The target was an acyl carrier protein from Eubacteriales, a small helical protein of the family that carries growing acyl chains during fatty acid synthesis. Its binding site spanned short helices and adjoining loops, with an aspartate-rich stretch lying beside exposed hydrophobic side chains.

Target sequence: MEVFTMVFEKVKHTIMDILGIPKDEILLESHLYDELDADSLDLSQIILELENTYKIEIENEDIANFETVEDIVKHVESKLS

Starting antibody Fv: VH: EVQLVESGGGLVQPGGSLRLSCAASEFTISSSKMSWVRQAPGKGLEWVSVIIISGRTNYADSVKGRFTISRDNSKNTLYLQMNSLRAEDTGVYYCARSKDRPFAYWGQGTLVTVSS VL: DIQMTQSPSSLSASVGDRVTITCQASQDLLFSLNWYQQKPGKAPKLLIFDITKLQTGVPSRFSASGSGTDFTFTISSLQPEDIATYYCHQKVKKPWTFGQGTRLEIK

This is the structural model for those sequences.
């Protein structure tokens, strides 16, 4: 609950800052490209911010497979445990 | 197989308007990212506009402010409203579906000719 | 806007030849470079997405590679049905731009 919720809130804020989407429109099930209108460049910027925040590295192969907000949250969480 | 059928093309004068339709079958249009892509005679492909699942839209700079992409989910149909048409808008207009894959499904196209 | 430049603009080759088409982008495409085939009078058909991944039903003689700004599309053994124009396409940043196309003919 706590780590997952904290990571989700940070991911949501990061997406809001980069894409300009109101925070209440960003759900775990939201599709990054199809619903939030991210491009690959936007996703790379989101991931870079999260890498800097959490002092982690996320591989390009993994980034290319992210489809939903939840995919990002779970991946970041897995790097923190 | 997924079917996409464009219609509404034709001859129109510069400054005129035209509305293109794209009827979809075998899938729900609101469940996919839908685009318009055009091709001037003898030329290459140019992305025009997209509407994503949430309903947000985006446009190429060359058509921004003149064209509007929309959909009517009850008719399972995508639209492109084209206003203030110019000669350089002449071409074949395709609707294309991209879910999981970039532009994996295309319609046959409809010809728009802008000429005086 | 990301400019996409294909080489050559046209080529003629014999059945069985290895054919190579290149695509150069004005900036890094990350992982979002696609290839389409368009036969005369038809809509484009997706062949390859995400640089190297073959679309379902596409013959294995088609392949692609590359990274950064430089990409290559290859037909290992040209067949008569491969007469078409080939386009590279980026979905890294809107507007999503295509290369100018490479027209391929069978000699």
């Amino acid at each position: 609950m706590e780590v997952f919720t904290m990571v989700f809130e940070k991911v949501k804020h990061t997406i809001m800052d980069i894409l300009g989407i109101p925070k209440d429109e960003i759900l775990l099930e939201s599709h990054l490209y199809d619903e939030l209108d991210a491009d690959s460049l936007d996703l790379s910027q989101i991931i870079l911010e999260l890498e800097n925040t959490y002092k982690i590295e996320i591989e390009n192969e993994d980034i290319a497979n992210f489809e939903t907000v939840e995919d990002i949250v779970k991946h970041v969480e897995s790097k923190l445990s | 197989e997924v079917q996409l059928v464009e219609s509404g093309g034709g001859l129109v004068q510069p400054g005129g308007s035209l509305r293109l339709s794209c009827a979809a079958s075998e899938f729900t249009i609101s469940s996919s990212k839908m685009s318009w892509v055009r091709q001037a005679p003898g030329k290459g492909l140019e992305w025009v506009s997209v509407i994503i699942i949430s309903g947000r839209t985006n446009y190429a700079d060359s058509v921004k402010g003149r064209f509007t992409i929309s959909r009517d989910n009850s008719k399972n149909t995508l639209y492109l409203q084209m206003n203030s048409l110019r000669a350089e808008d002449t071409g074949v207009y395709y609707c294309a579906r991209s879910k999981d894959r970039p532009f994996a499904y295309w319609g046959q196209g409809t010809l728009v000719t802008v000429s005086s | 806007d990301i400019q996409m430049t294909q080489s050559p603009s046209s080529l003629s080759a014999s059945v069985g030849d290895r054919v190579t088409i290149t695509c150069q982008a004005s900036q890094d495409l990350l992982f979002s470079l696609n290839w389409y085939q368009q036969k005369p009078g038809k809509a484009p058909k997706l062949l390859i997405f995400d640089i190297t991944k073959l679309q379902t039903g596409v013959p294995s003689r088609f392949s692609a590679s590359g990274s950064g700004t430089d990409f290559t599309f290859t037909i290992s053994s040209l067949q008569p049905e491969d007469i078409a124009t080939y386009y590279c396409h980026q979905k890294v940043k809107k507007p999503w731009t295509f290369g100018q196309g490479t027209r391929l003919e069978i000699k």

Residues are numbered sequentially along each chain, not by an antibody scheme. Every structure and outcome here reflects a computational prediction rather than an experiment. Each variant was compared with the parent sequence, the best design up to that point.

The first mutation was heavy-chain I52V, in CDR-H2, where the isoleucine rested against target D37. It was predicted to stabilize the complex and entered the parent sequence. Valine kept the same contact with one carbon fewer, so the contacts offered no clear explanation.

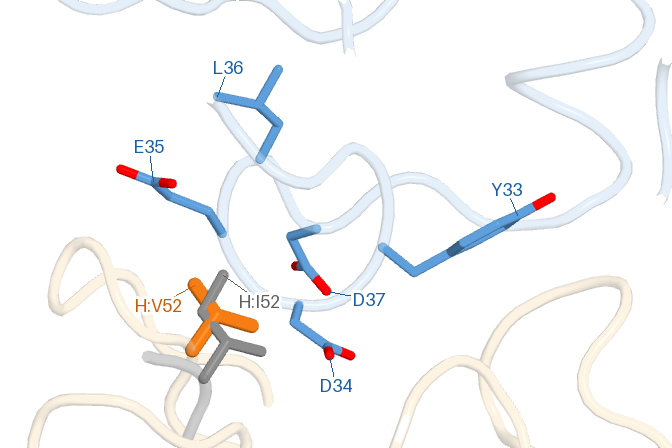
Heavy-chain I52V near target D37, with the old side chain in gray, the new one in orange and target residues in blue. Only one of the repeated predictions is pictured each time, with dashes for its possible hydrogen bonds; the text follows the consensus of the predictions, so the two can differ.

Light-chain S32H and K94Y came together. S32, in CDR-L1, hydrogen-bonded to target S40, while K94, in CDR-L3, formed salt bridges with target D37 and D39 and a backbone hydrogen bond to D39. The calculation strongly disfavored the pair and gave no reliable binding geometry. Removing a positive charge from between two carboxylates was a plausible cause, though histidine may also have contributed.

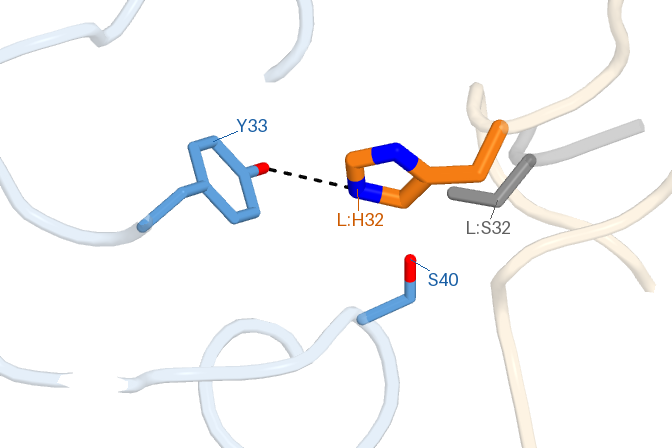
Light-chain S32H with target Y33 and S40.

Another variant combined heavy-chain K33R and I53T. The CDR-H1 lysine hydrogen-bonded to the backbone of target Y33 and touched D34; the isoleucine lay against target D34 and E35, pairing backbone to backbone with D34. The combination was expected to enhance affinity, and both mutations were kept. Arginine added a salt bridge to target D37 and contact with Y33, threonine added a hydrogen bond to the D34 backbone, and heavy-chain R56 reached the E35 backbone. Arginine's reach and threonine's hydroxyl could each have helped.

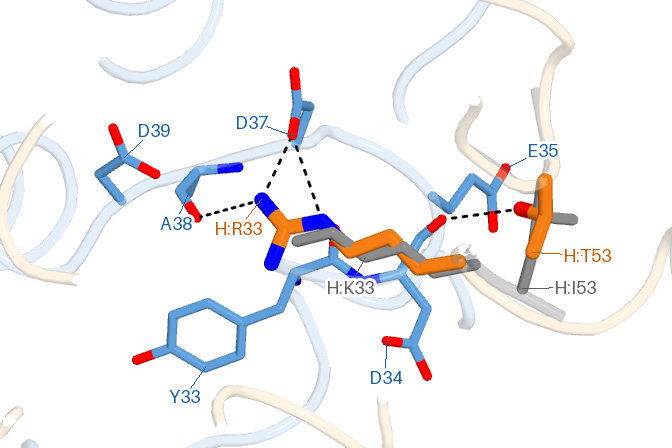
Heavy-chain K33R and I53T with target Y33, D34, E35 and D37.

Heavy-chain R33E was then paired with light-chain K94G, replacing two residues that formed salt bridges with target D37. Predicted binding fell sharply, and the antibody could not be placed with confidence. Removing two positive charges and adding a negative one probably made a poor match for this acidic surface.

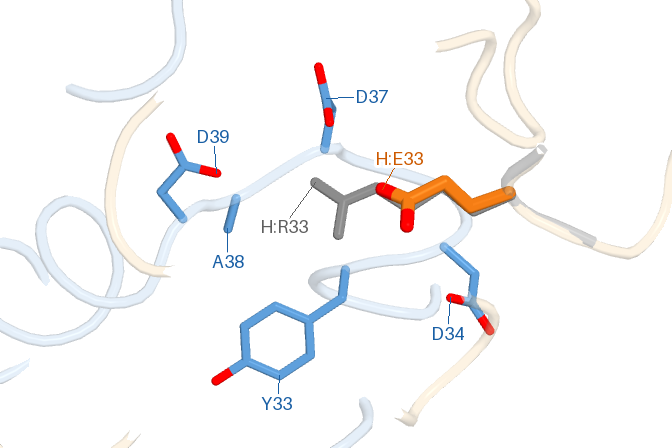
Heavy-chain R33E, laid onto the parent's pose, with target Y33, D34 and D37.

Light-chain K94G was also tried with heavy-chain D100G. Whereas the lysine engaged target D37 and D39, this CDR-H3 aspartate hydrogen-bonded to target H31 and, through its backbone, to D34, but sat near the like charges of D34 and E67. The variant was predicted to destabilize the complex severely, leaving its geometry uncertain. Any relief from repulsion was apparently outweighed by lost side-chain interactions or looser loops.

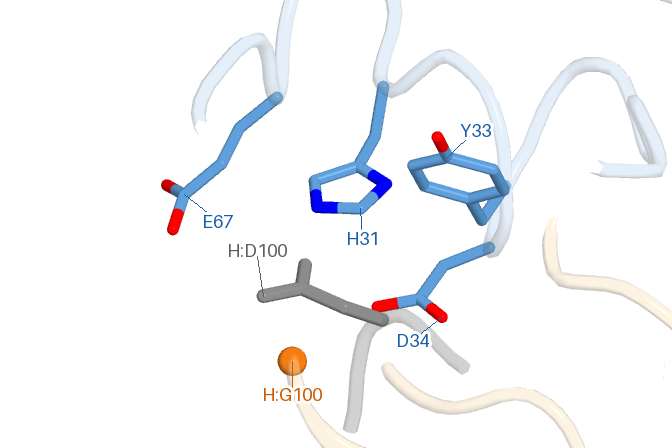
Heavy-chain D100G, laid onto the parent's pose, with target H31, D34 and E67.

Heavy-chain V52T and D100N altered the valine touching target D37 and the aspartate beside target H31, D34 and E67. This pair was favored by the calculation and carried forward. Threonine hydrogen-bonded to the target E35 backbone, while asparagine preserved the bonds to H31 and D34 and added one to E67. Light-chain K94 also gained a bond to the target D37 backbone, and heavy-chain R56 met target L36. Both the new hydroxyl and the neutral amide seemed suited to these polar surroundings.

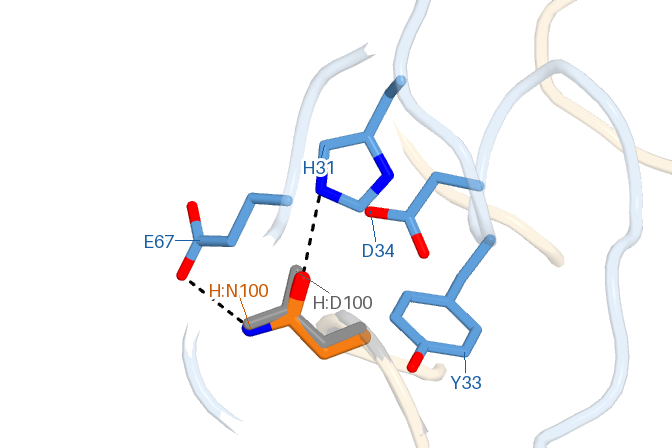
Heavy-chain D100N with target H31, D34 and E67.

Next came heavy-chain T53N with light-chain K94Y, changing the threonine bonded to the target D34 backbone and the lysine bridging D37 and D39. Affinity was expected to drop steeply. No trustworthy arrangement emerged; the missing lysine was again a suspect, but the asparagine's effect could not be separated.

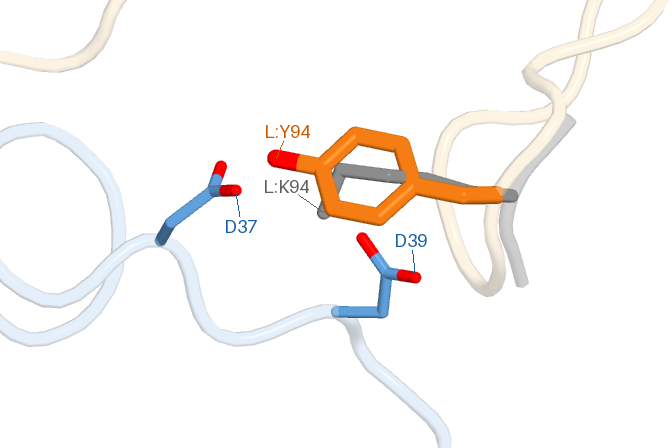
Light-chain K94Y, laid onto the parent's pose, with target D37 and D39.

Heavy-chain T52S accompanied light-chain F31W. The threonine bonded to the target E35 backbone and touched D37, and the CDR-L1 phenylalanine covered target S40, I63 and A64. Together the mutations were predicted to boost binding, and they joined the parent sequence. Serine kept the E35 bond but lost the D37 contact. Tryptophan retained the ring's contacts, extended to target L43 and hydrogen-bonded to S40. An indole suits a hydrophobic patch with a polar edge, although its contribution was not isolated.

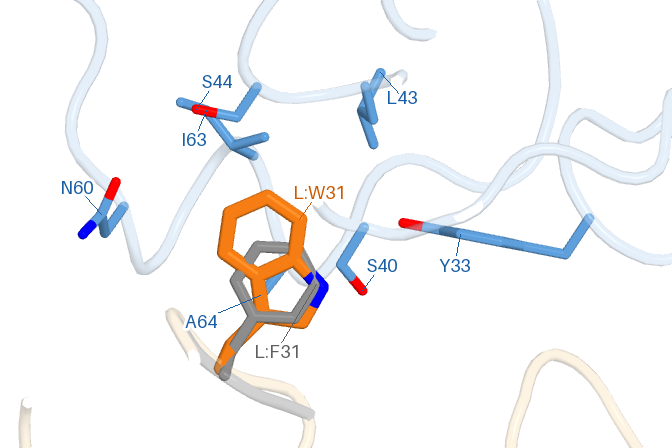
Light-chain F31W with target S40, L43, I63 and A64.

Heavy-chain N100D changed only the asparagine that bonded to target H31 and D34 and lay against E67. The calculation disfavored it. The hydrogen bonds to H31 and D34 survived, but a carboxylate again faced D34 and E67, and heavy-chain S52 lost its packing against target E35. Charge repulsion was the likeliest explanation.

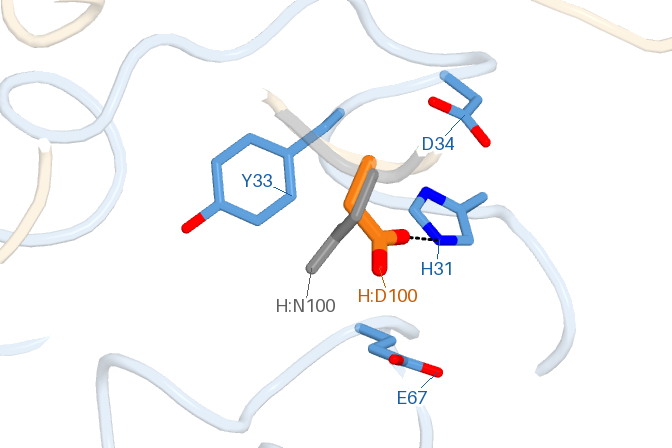
Heavy-chain N100D with target H31, D34 and E67.

In heavy-chain S52G with light-chain K93D, the serine had bonded to the target E35 backbone and the lysine had leaned on target L41. This variant was predicted to diminish binding greatly. Glycine only grazed target D34, and aspartate, though still touching L41, brought negative charge close to D39. Heavy-chain R56 lost target L36, and light-chain K94 lost its bond to the D37 backbone. The absent hydroxyl and the added repulsion may both have mattered.

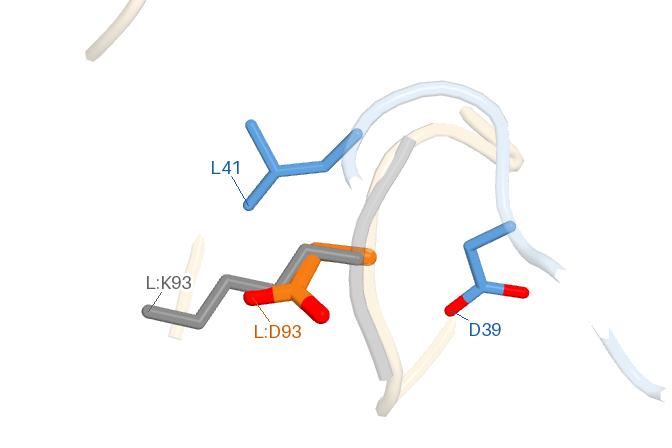
Light-chain K93D with target D39 and L41.

Heavy-chain R33N replaced the arginine that engaged target Y33, D34 and D37. On its own, it was expected to reduce affinity. Asparagine still bonded to the Y33 backbone and touched D34, but the D37 salt bridge and the packing against Y33 disappeared, suggesting that length and charge were useful here.

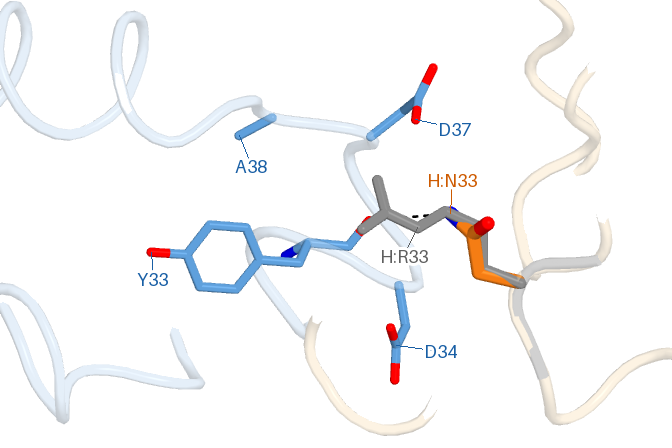
Heavy-chain R33N with target Y33, D34 and D37.

Heavy-chain V50I, at a CDR-H2 residue that just brushed target D37, was combined with light-chain K94H, at the lysine bridging D37 and D39. A large destabilization was predicted, with no dependable model of the complex. Histidine, shorter and mostly neutral, was probably a poor substitute for lysine, though crowding by isoleucine could not be excluded.

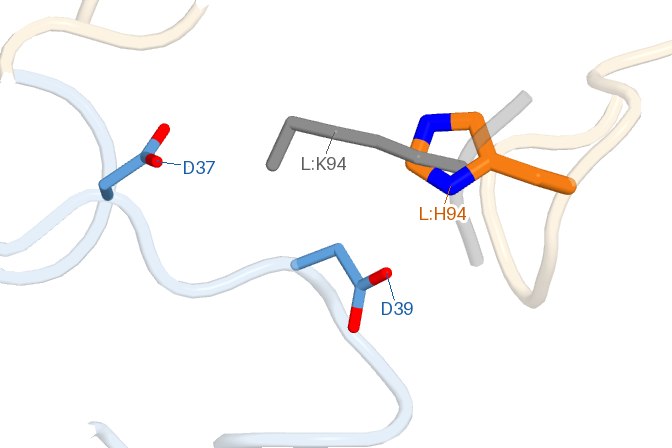
Light-chain K94H with target D37 and D39.

Light-chain K94R changed that same partner of target D37 and D39 by itself. It was predicted to diminish binding, although less than the paired changes at this position. Arginine reproduced the lysine's interactions, but the heavy chain's contacts shifted. Among other changes, S52 and R56 traded packing against target E35 and L36 for D37, and N100 lost its bond to target H31. Positive charge apparently preserved the binding mode, while the bulkier guanidinium may have fitted less well.

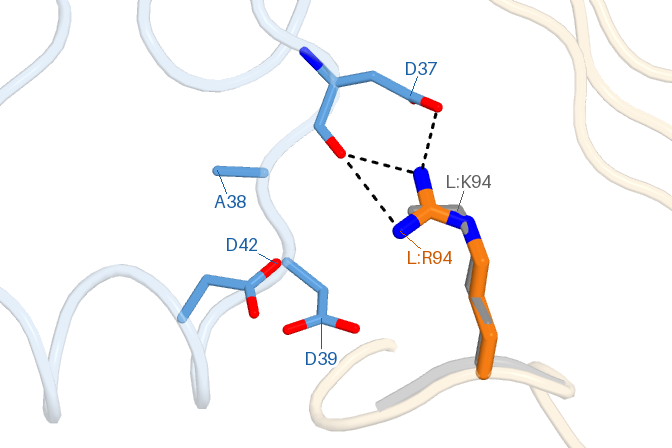
Light-chain K94R with target D37, A38, D39 and D42.

Heavy-chain R33Y and T53I replaced the arginine salt-bridged to target D37 and the threonine bonded to the D34 backbone. The pair was disfavored by the calculation. Tyrosine and heavy-chain N58 both hydrogen-bonded to target D37, but the salt bridge was gone. Isoleucine kept the backbone pairing with D34 without the hydroxyl's bond, and heavy-chain S52 let go of target E35. The new neutral contacts presumably did not make up for these losses.

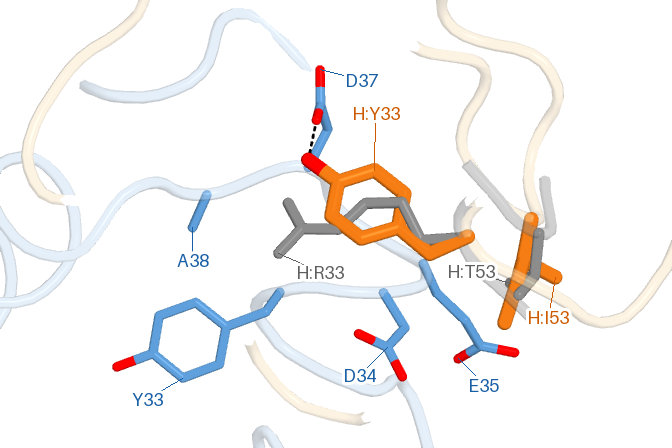
Heavy-chain R33Y and T53I with target Y33, D34, E35 and D37.

Heavy-chain R101K was tried with light-chain S32N. The CDR-H3 arginine lay against target Y33 and hydrogen-bonded to it and to the A64 backbone; the serine bonded to target S40. Affinity was expected to fall substantially. Lysine kept the A64 bond but lost Y33, while asparagine still bonded to S40. That pointed toward the flat guanidinium's fit against the tyrosine, without ruling out a cost from asparagine.

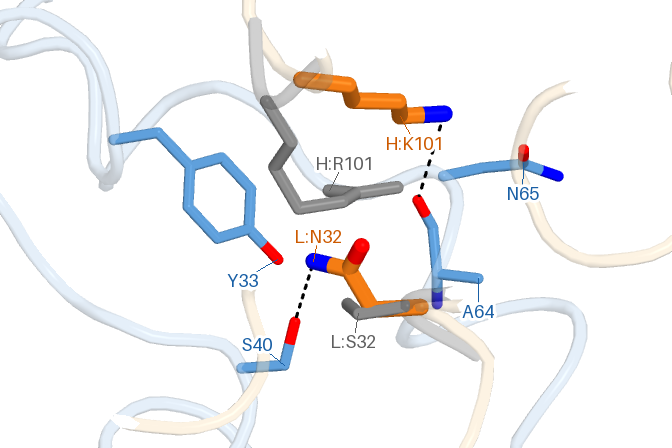
Heavy-chain R101K and light-chain S32N with target Y33, S40, A64 and N65.

The best design carried heavy-chain K33R, I52S, I53T and D100N plus light-chain F31W. It was strongly favored over the starting antibody, with a confidently modelled interface.

Final sequence: VH: EVQLVESGGGLVQPGGSLRLSCAASEFTISSSRMSWVRQAPGKGLEWVSVISTSGRTNYADSVKGRFTISRDNSKNTLYLQMNSLRAEDTGVYYCARSKNRPFAYWGQGTLVTVSS VL: DIQMTQSPSSLSASVGDRVTITCQASQDLLWSLNWYQQKPGKAPKLLIFDITKLQTGVPSRFSASGSGTDFTFTISSLQPEDIATYYCHQKVKKPWTFGQGTRLEIK

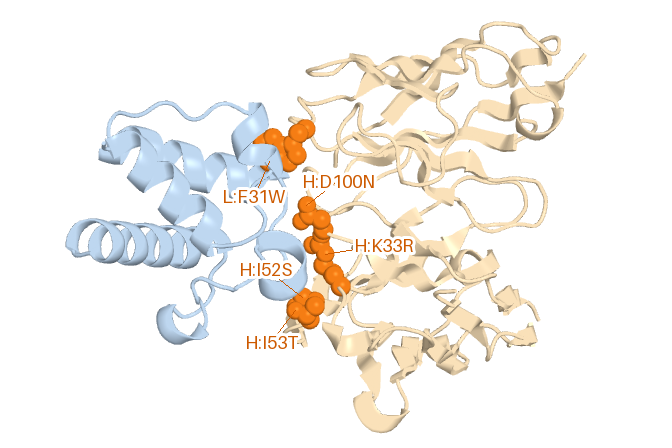
The final complex, with the target in pale blue, the binder in pale orange and side chains that differ from the start as orange spheres.

Overall, the predictions favored well-placed positive charges against target D37 and D39, specifically lysine at light-chain 94 and arginine at heavy-chain 33. They favored neutral asparagine over aspartate at heavy-chain 100, near target D34 and E67. On evidence from paired mutations, they also preferred small hydroxyl side chains at heavy-chain 52 and 53 for the target's D34–E35 backbone, tryptophan at light-chain 31 over target L43, I63 and A64, arginine at heavy-chain 101 against target Y33, and serine at light-chain 32 beside target S40. The changes to avoid, by these calculations, were adding carboxylates near the acidic patch, trimming contact residues to glycine, and assuming that lysine and arginine were interchangeable.